A tryptophan on one of the target's helices offers a binder a broad, flat ring to rest against, and both helices of our starting design reach it. The target is a Tc1-like transposase DDE domain-containing protein from Endopterygota, and the design is a 70-residue minibinder.

Target sequence: MLEILILASIVFTDESTVTQDGIINLHNDHHWAEDNPHDIVQSKHQQQLSINMWAGIIGDNLIGPFVLPARLTGELYCNFLRENLNELLEEVPLNTIQWMWFMHDGTPAHFIRAARNFLNERFDNRWIGREGPTAWPARSPDLNPLDFYLWNHLKTIVYARPIENAEDLLQRVEQASQTIRQTAGIFQRIRDSIQRCYKACIEAQGGHFEHFL

Starting binder: MTKEEKKEALEKILEAMEAILVRIEEIKKEVEKISDSKNKKIIEKLREEIHALMAEYFKLLAEYSKLNAQ

Computed backbone of the complex, before any changes:
Amino acid sequence: MLEILILASIVFTDESTVTQDGIINLHNDHHWAEDNPHDIVQSKHQQQLSINMWAGIIGDNLIGPFVLPARLTGELYCNFLRENLNELLEEVPLNTIQWMWFMHDGTPAHFIRAARNFLNERFDNRWIGREGPTAWPARSPDLNPLDFYLWNHLKTIVYARPIENAEDLLQRVEQASQTIRQTAGIFQRIRDSIQRCYKACIEAQGGHFEHFL
Amino acid sequence: MTKEEKKEALEKILEAMEAILVRIEEIKKEVEKISDSKNKKIIEKLREEIHALMAEYFKLLAEYSKLNAQ
């Protein structure tokens, strides 16, 4: 059982990309456009903008989003952690931050030795990640609430209307983030969802899970 | 291992995990009582205990998952 007390002590982190036109590109537009030509004209005005972001969730707090370089190398990730992470965490209550465990996935940029050394020092080995001091239980690093909840919710808000330009996209990301922070009970619902996902993951590994059998 | 032996082993793991959670809650309450008043060495020692307890909790949870899969 992955209890709420334990979940509230983990800062879950992840990166995601938002784009002006969503998932449509010119090659896929060609197939889609044969069915729906006027959509090409709308898509043409909105292509080519993307923003890469980092965010975290701990307790009842959404951390960031922070805009990252378009191509995140291990060195750039380590620089982000050293230069920006402490400021981003300043809004977290001290009573929460003093128990905190840092979690990130096994993406190659995260695996660089310099980033691992930083996390070992900054968190006194209190972090969860690829070849870190603590493995995620059931070795399922994809049980990340940003992946299964936050990014989809944020993108739904951001894409509610056509995006005009880079400044508009950034303003929408900020506004969506504030909407999420102000949504009653959202962080408790996220923790409940992690518990359900983790229980299902263990059952799938260990025995009868109705969907598998 | 027999079905009964597996069940008993799983139950012992859950009991150990529950004892850890109780201890963590006790420590968090203890730290709250003293955090405004003073002794940073005591608070730091209690933090170290919680961190060790959480690490053991994750270890036991992994053992549970592995044994349950057999």

Every structure and binding effect here comes from computation rather than measurement. Each step edits the current lead, the best binder so far.

## Step 1: N68Q

Problem: Binder Asn68, on helix 2, grazes target Ile202 and Gly206. What does a longer amide do?

Solution: Predicted affinity holds level, and the edit is dropped. Gln68 hydrogen-bonds to the backbone of target Ile202 and rests against Ile202, Gln205 and Gly206, but these contacts bring no clear gain.

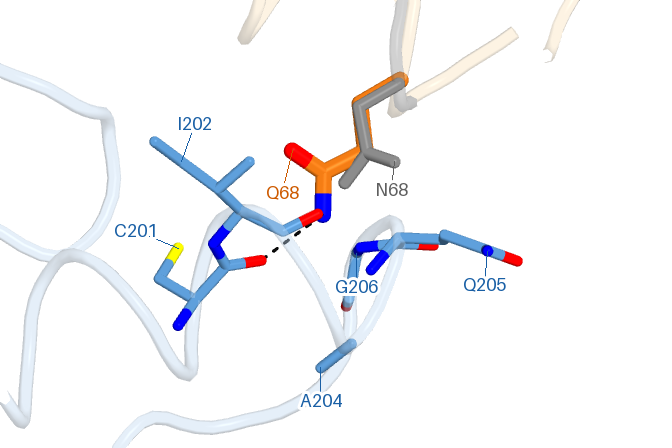
N68Q near target Ile202, Gln205 and Gly206, with the old binder laid onto the new pose, the old side chain gray, the new one orange and the target blue. Here and below, any dashes link polar atoms that lie close in one sampled model; the text counts only contacts that most of the models share.

## Step 2: E32R

Problem: Binder Glu32, on helix 1, just reaches target Asn95. Does reversing its charge matter?

Solution: Predicted binding is about the same, so Glu32 stays. Arg32 finds no lasting partner on the target.

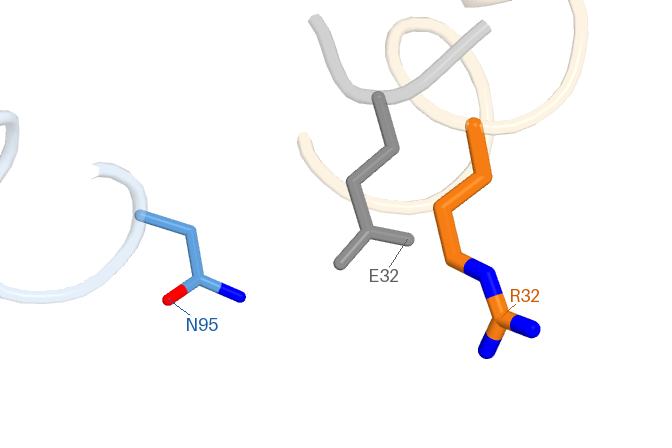
E32R beside target Asn95.

## Step 3: L14K

Problem: Binder Leu14, on helix 1, makes no consistent target contact. What happens with lysine there?

Solution: Predicted affinity rises, and this becomes the current lead. Lys14 has no consistent contact either, so the contacts leave the gain unexplained.

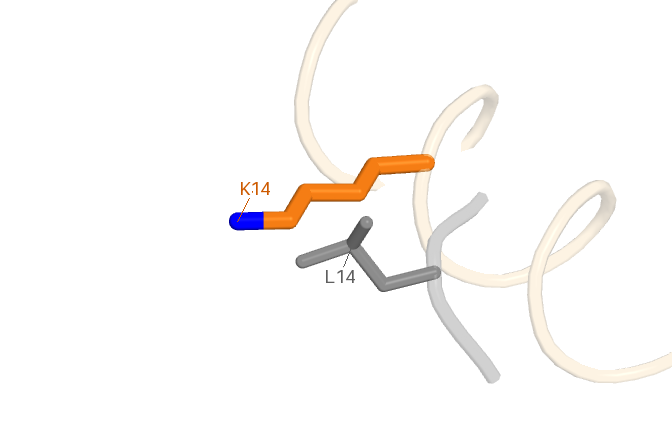
L14K, with no target residue close enough to draw.

## Step 4: L21A/E25L/K28F/N68K

Problem: On binder helix 1, Leu21 touches target Ile6, Glu25 touches target Leu5, and Lys28 lies against that tryptophan, Trp99. Binder Asn68 now hydrogen-bonds to the backbone of target Ile202. What if all four change?

Solution: Predicted binding is far weaker, and the edits are discarded. The variant cannot be placed reliably on the target, and no single edit can be blamed.

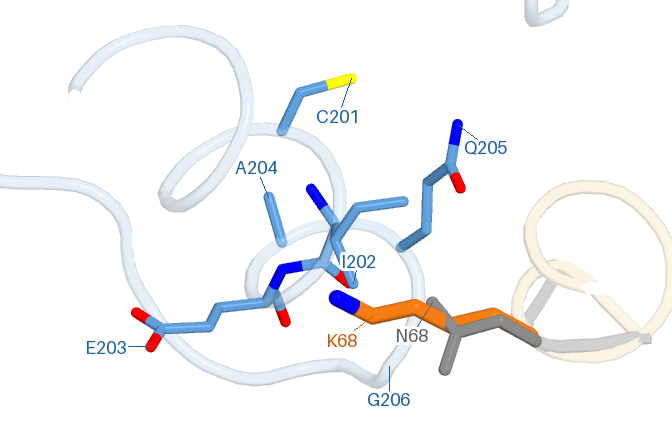
N68K near target Cys201 through Gly206, with the variant laid onto the earlier design's pose.

## Step 5: M54N

Problem: Binder Met54, on helix 2, sits against target Ile6 and Trp101. How does a shorter, polar side chain fare?

Solution: Predicted affinity falls sharply, so Met54 stays. The variant's placement is uncertain, but asparagine probably covers this hydrophobic surface poorly, and burying an amide without partners is costly.

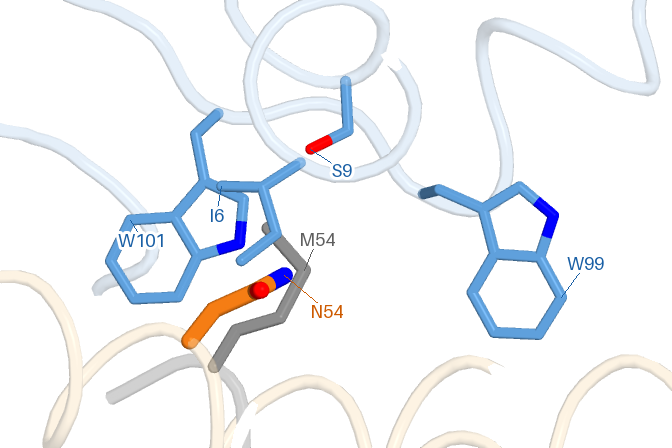
M54N among target Ile6, Ser9, Trp99 and Trp101.

## Step 6: I50F

Problem: Binder Ile50, on helix 2, leans on target Trp99. What does an aromatic ring do in its place?

Solution: Predicted binding is stronger, and I50F joins the current lead. Phe50 touches target Ser9 as well as Trp99, and its larger side chain may fill the space more fully. Nearby, binder Ile27 and His51 gain contact with Trp99 while binder Lys28 loses it.

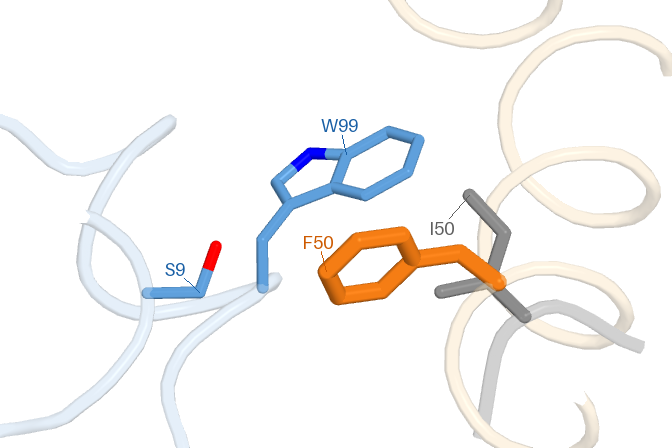
I50F beside target Ser9 and Trp99.

## Step 7: L21A/K28F/H51N/N68Q

Problem: Binder Leu21 touches target Glu3 and Ile6, Lys28 touches target Leu5, and Asn68 brushes target Gln205 and Gly206. His51, on binder helix 2, meets target Trp99 and Arg126 and hydrogen-bonds to Trp101 and the Gln98 backbone. How do these four edits combine?

Solution: Predicted affinity rises, and all four are carried forward. Ala21 meets target Leu2, while Phe28 spans target Leu5 and Trp99, a plausible home for a hydrophobic ring. Asn51 keeps the hydrogen bond to target Trp101 and the contact with Arg126. Gln68 hydrogen-bonds to the target backbone at Ile202 and Ala204.

The credit belongs to the group, and N68Q alone was neutral earlier. Since L21A and K28F recur here, the loss in step 4 may trace to E25L or N68K, although the surrounding sequence also differs.

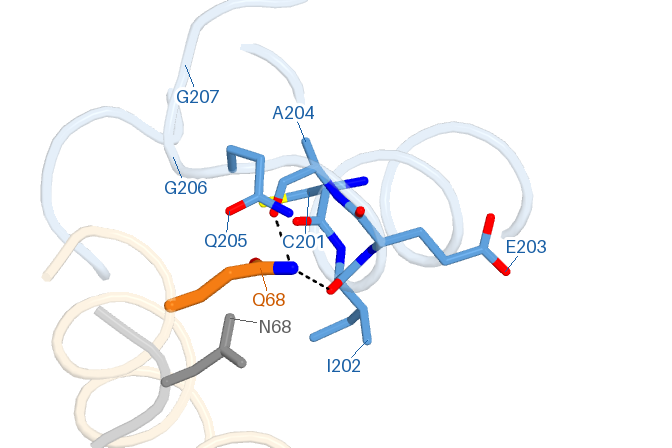
N68Q beside target Cys201 through Gly207.

## Step 8: Y64N

Problem: Binder Tyr64, on helix 2, rests on target Ile202. What follows from trading its ring for a small amide?

Solution: The result is stronger predicted binding and a new current lead. Asn64 only skims target Cys201 and Ile202. However, binder Lys14 and Met17 now reach Ile202, and Lys14 forms a salt bridge with target Glu203. Removing the ring may let helix 1 settle against this patch.

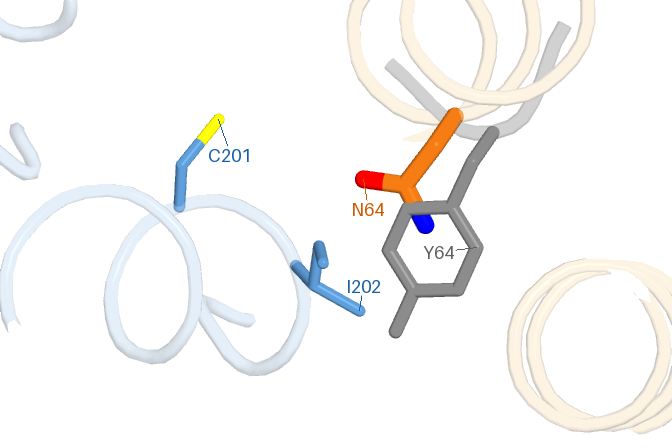
Y64N beside target Cys201 and Ile202.

## Step 9: S37G

Problem: Ser37 sits in the binder's loop without a regular target partner. Does flexible glycine make a difference?

Solution: Predicted affinity hardly moves, and Ser37 is retained. Gly37 also lacks a partner, and binder Glu18 loses touch with target Leu2 at no evident cost.

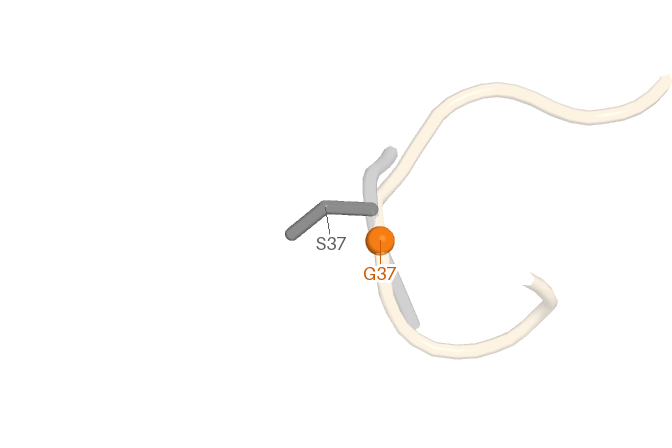
S37G, with no target residue near enough to show.

## Step 10: K7E

Problem: Binder Lys7, early in helix 1, has no stable target contact. What about a negative charge here?

Solution: With predicted binding essentially unchanged, the current lead stands. Glu7 grazes target Gln205, which binder Leu10 now touches, while binder Glu18 leaves target Leu2.

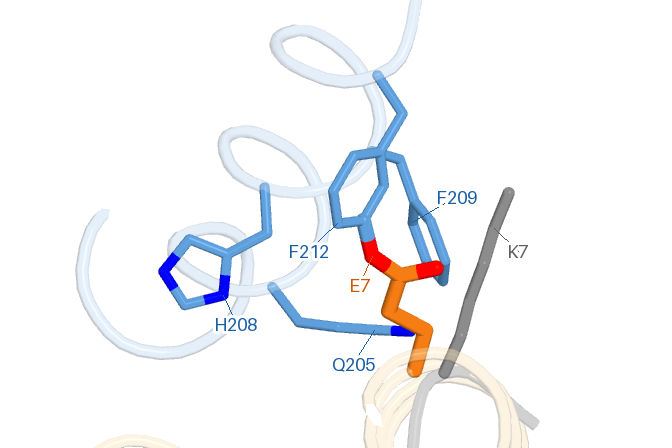
K7E with target Gln205, His208, Phe209 and Phe212.

## Step 11: L10A/K14L/E18D/F28Y

Problem: On binder helix 1, Leu10 has no regular partner, and Lys14 touches target Ile202 and pairs with Glu203. Binder Glu18 meets target Leu2, and binder Phe28 covers target Leu5 and Trp99. What does replacing all four do?

Solution: Predicted affinity falls, and the set is rejected. Ala10 remains unengaged, Leu14 cannot form the salt bridge, Asp18 sits near the like charge of target Glu3, and Tyr28 keeps target Leu5 but loses Trp99. Any of the last three could contribute.

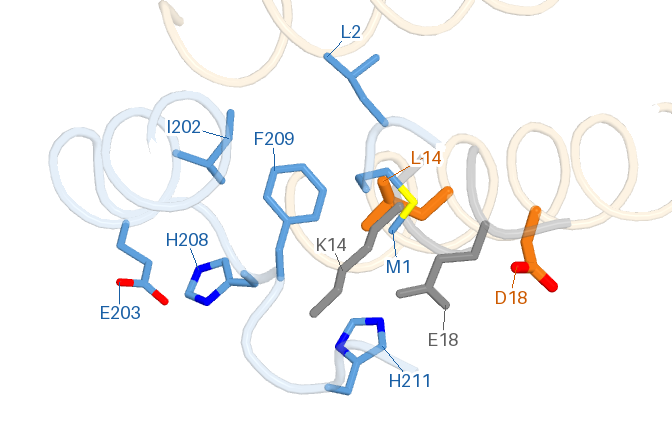
K14L/E18D with target residues including Leu2, Ile202, Glu203, His208 and Phe209.

## Step 12: E25A

Problem: Binder Glu25 lies against target Leu5. What if it is trimmed to alanine?

Solution: Predicted binding stays much as it was, and the edit is not kept. Ala25 scarcely reaches target Leu5, suggesting that the original contact contributes little.

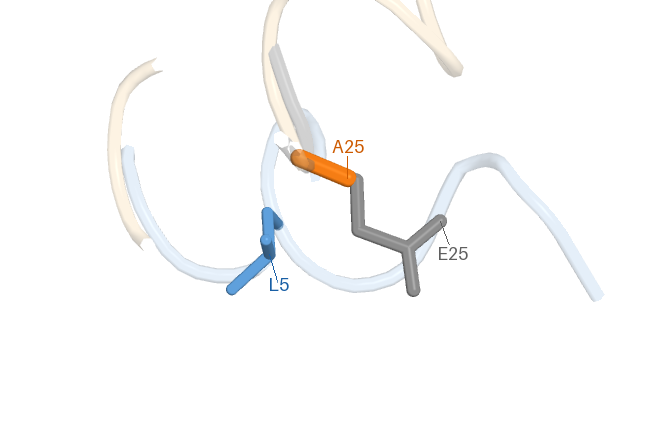
E25A beside target Leu5.

## Step 13: S65M

Problem: Binder Ser65, on helix 2, lightly touches target Pro137 and Cys201. How does a longer, hydrophobic side chain do?

Solution: There is no clear shift in predicted affinity, so Ser65 remains. Met65 makes fuller contact with both target residues, while binder Glu18 loses target Leu2. The contacts do not show why the extra packing goes unrewarded.

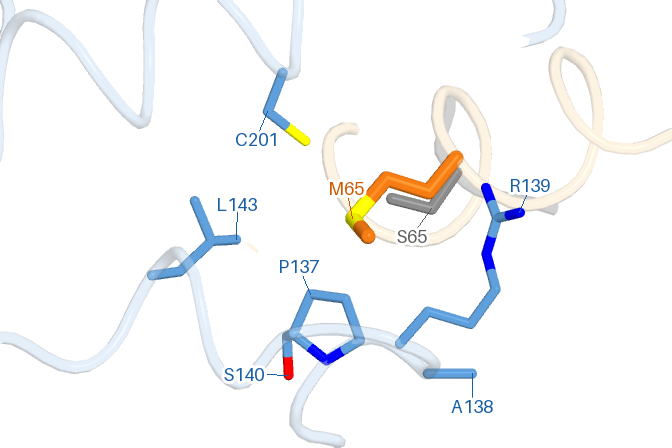
S65M near target Pro137, Leu143 and Cys201.

## Step 14: L10V/N51M/A55K/Q68L

Problem: Binder Leu10 has no lasting contact, and Ala55, on helix 2, brushes target Trp101 and Thr134. Binder Asn51 hydrogen-bonds to target Trp101, and binder Gln68 to the target backbone at Cys201, Ile202 and Ala204. What comes of editing these together?

Solution: Predicted binding is much weaker, and none of the edits is kept. Val10 grazes target Ile202, Met51 and Lys55 touch target Trp101, and Leu68 touches target Ala204. The hydrogen bonds from both amides are gone, as is binder Lys14's salt bridge. Losing these polar links is a likely cause, though no edit is isolated.

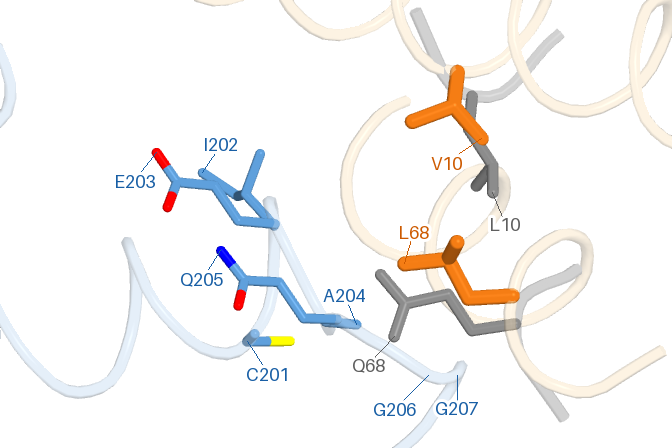
Q68L/L10V near target Cys201 through Gly207.

## Step 15: E8K

Problem: Binder Glu8, on helix 1, has no persistent target contact. Does a positive charge change anything?

Solution: Predicted affinity is about level, and the current lead is retained. Lys8 likewise finds no partner.

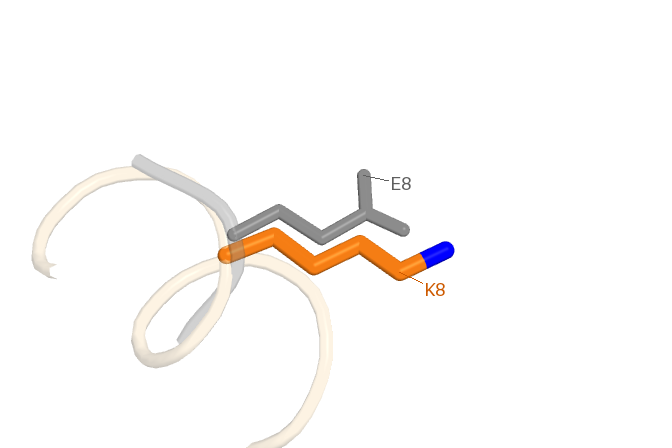
E8K, with no target residue within drawing range.

## The resulting design

The best design comes from step 8 and carries L14K/L21A/K28F/I50F/H51N/Y64N/N68Q. Its predicted binding is far stronger than the starting design's, and its interface is modelled with confidence.

Final binder: MTKEEKKEALEKIKEAMEAIAVRIEEIFKEVEKISDSKNKKIIEKLREEFNALMAEYFKLLAENSKLQAQ

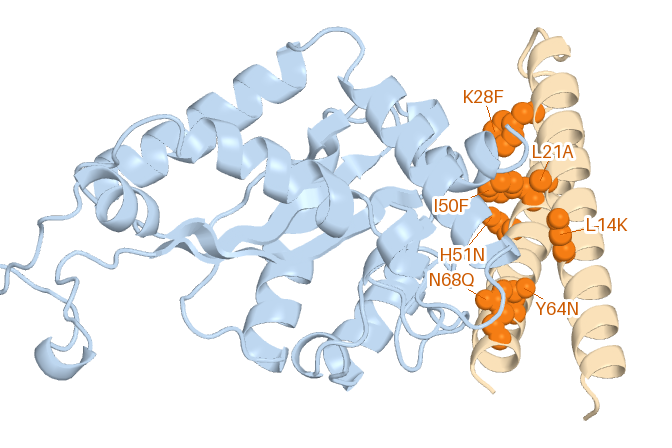
The final complex, with the target pale blue, the binder pale orange and the side chains that differ from the start as orange spheres.

## What this target wants

The predictions favor a hydrophobic center. Binder Phe28 and Phe50 bring aromatic rings to target Trp99, supported by binder Ile27, Val31 and Arg47. Binder Met54 and Phe58 cover target Ile6 and Ile10, and binder Leu61 meets target Pro137 and Tyr198. Of these positions, only 50 and 54 were edited alone.

Around that center, they favor specific polar partners: an amide at binder position 51 for target Trp101, glutamine at 68 for the target backbone around Ile202, and lysine at 14 for target Glu203. At binder position 64, small asparagine is preferred to tyrosine.

The predictions argue against a short polar residue at binder position 54. From grouped edits, they also suggest avoiding hydrophobic replacements for the amides at 51 and 68, loss of the salt bridge, and an acid close to target Glu3. The edits tried at binder positions 7, 8, 32, 37 and 65, like alanine at 25, make little predicted difference.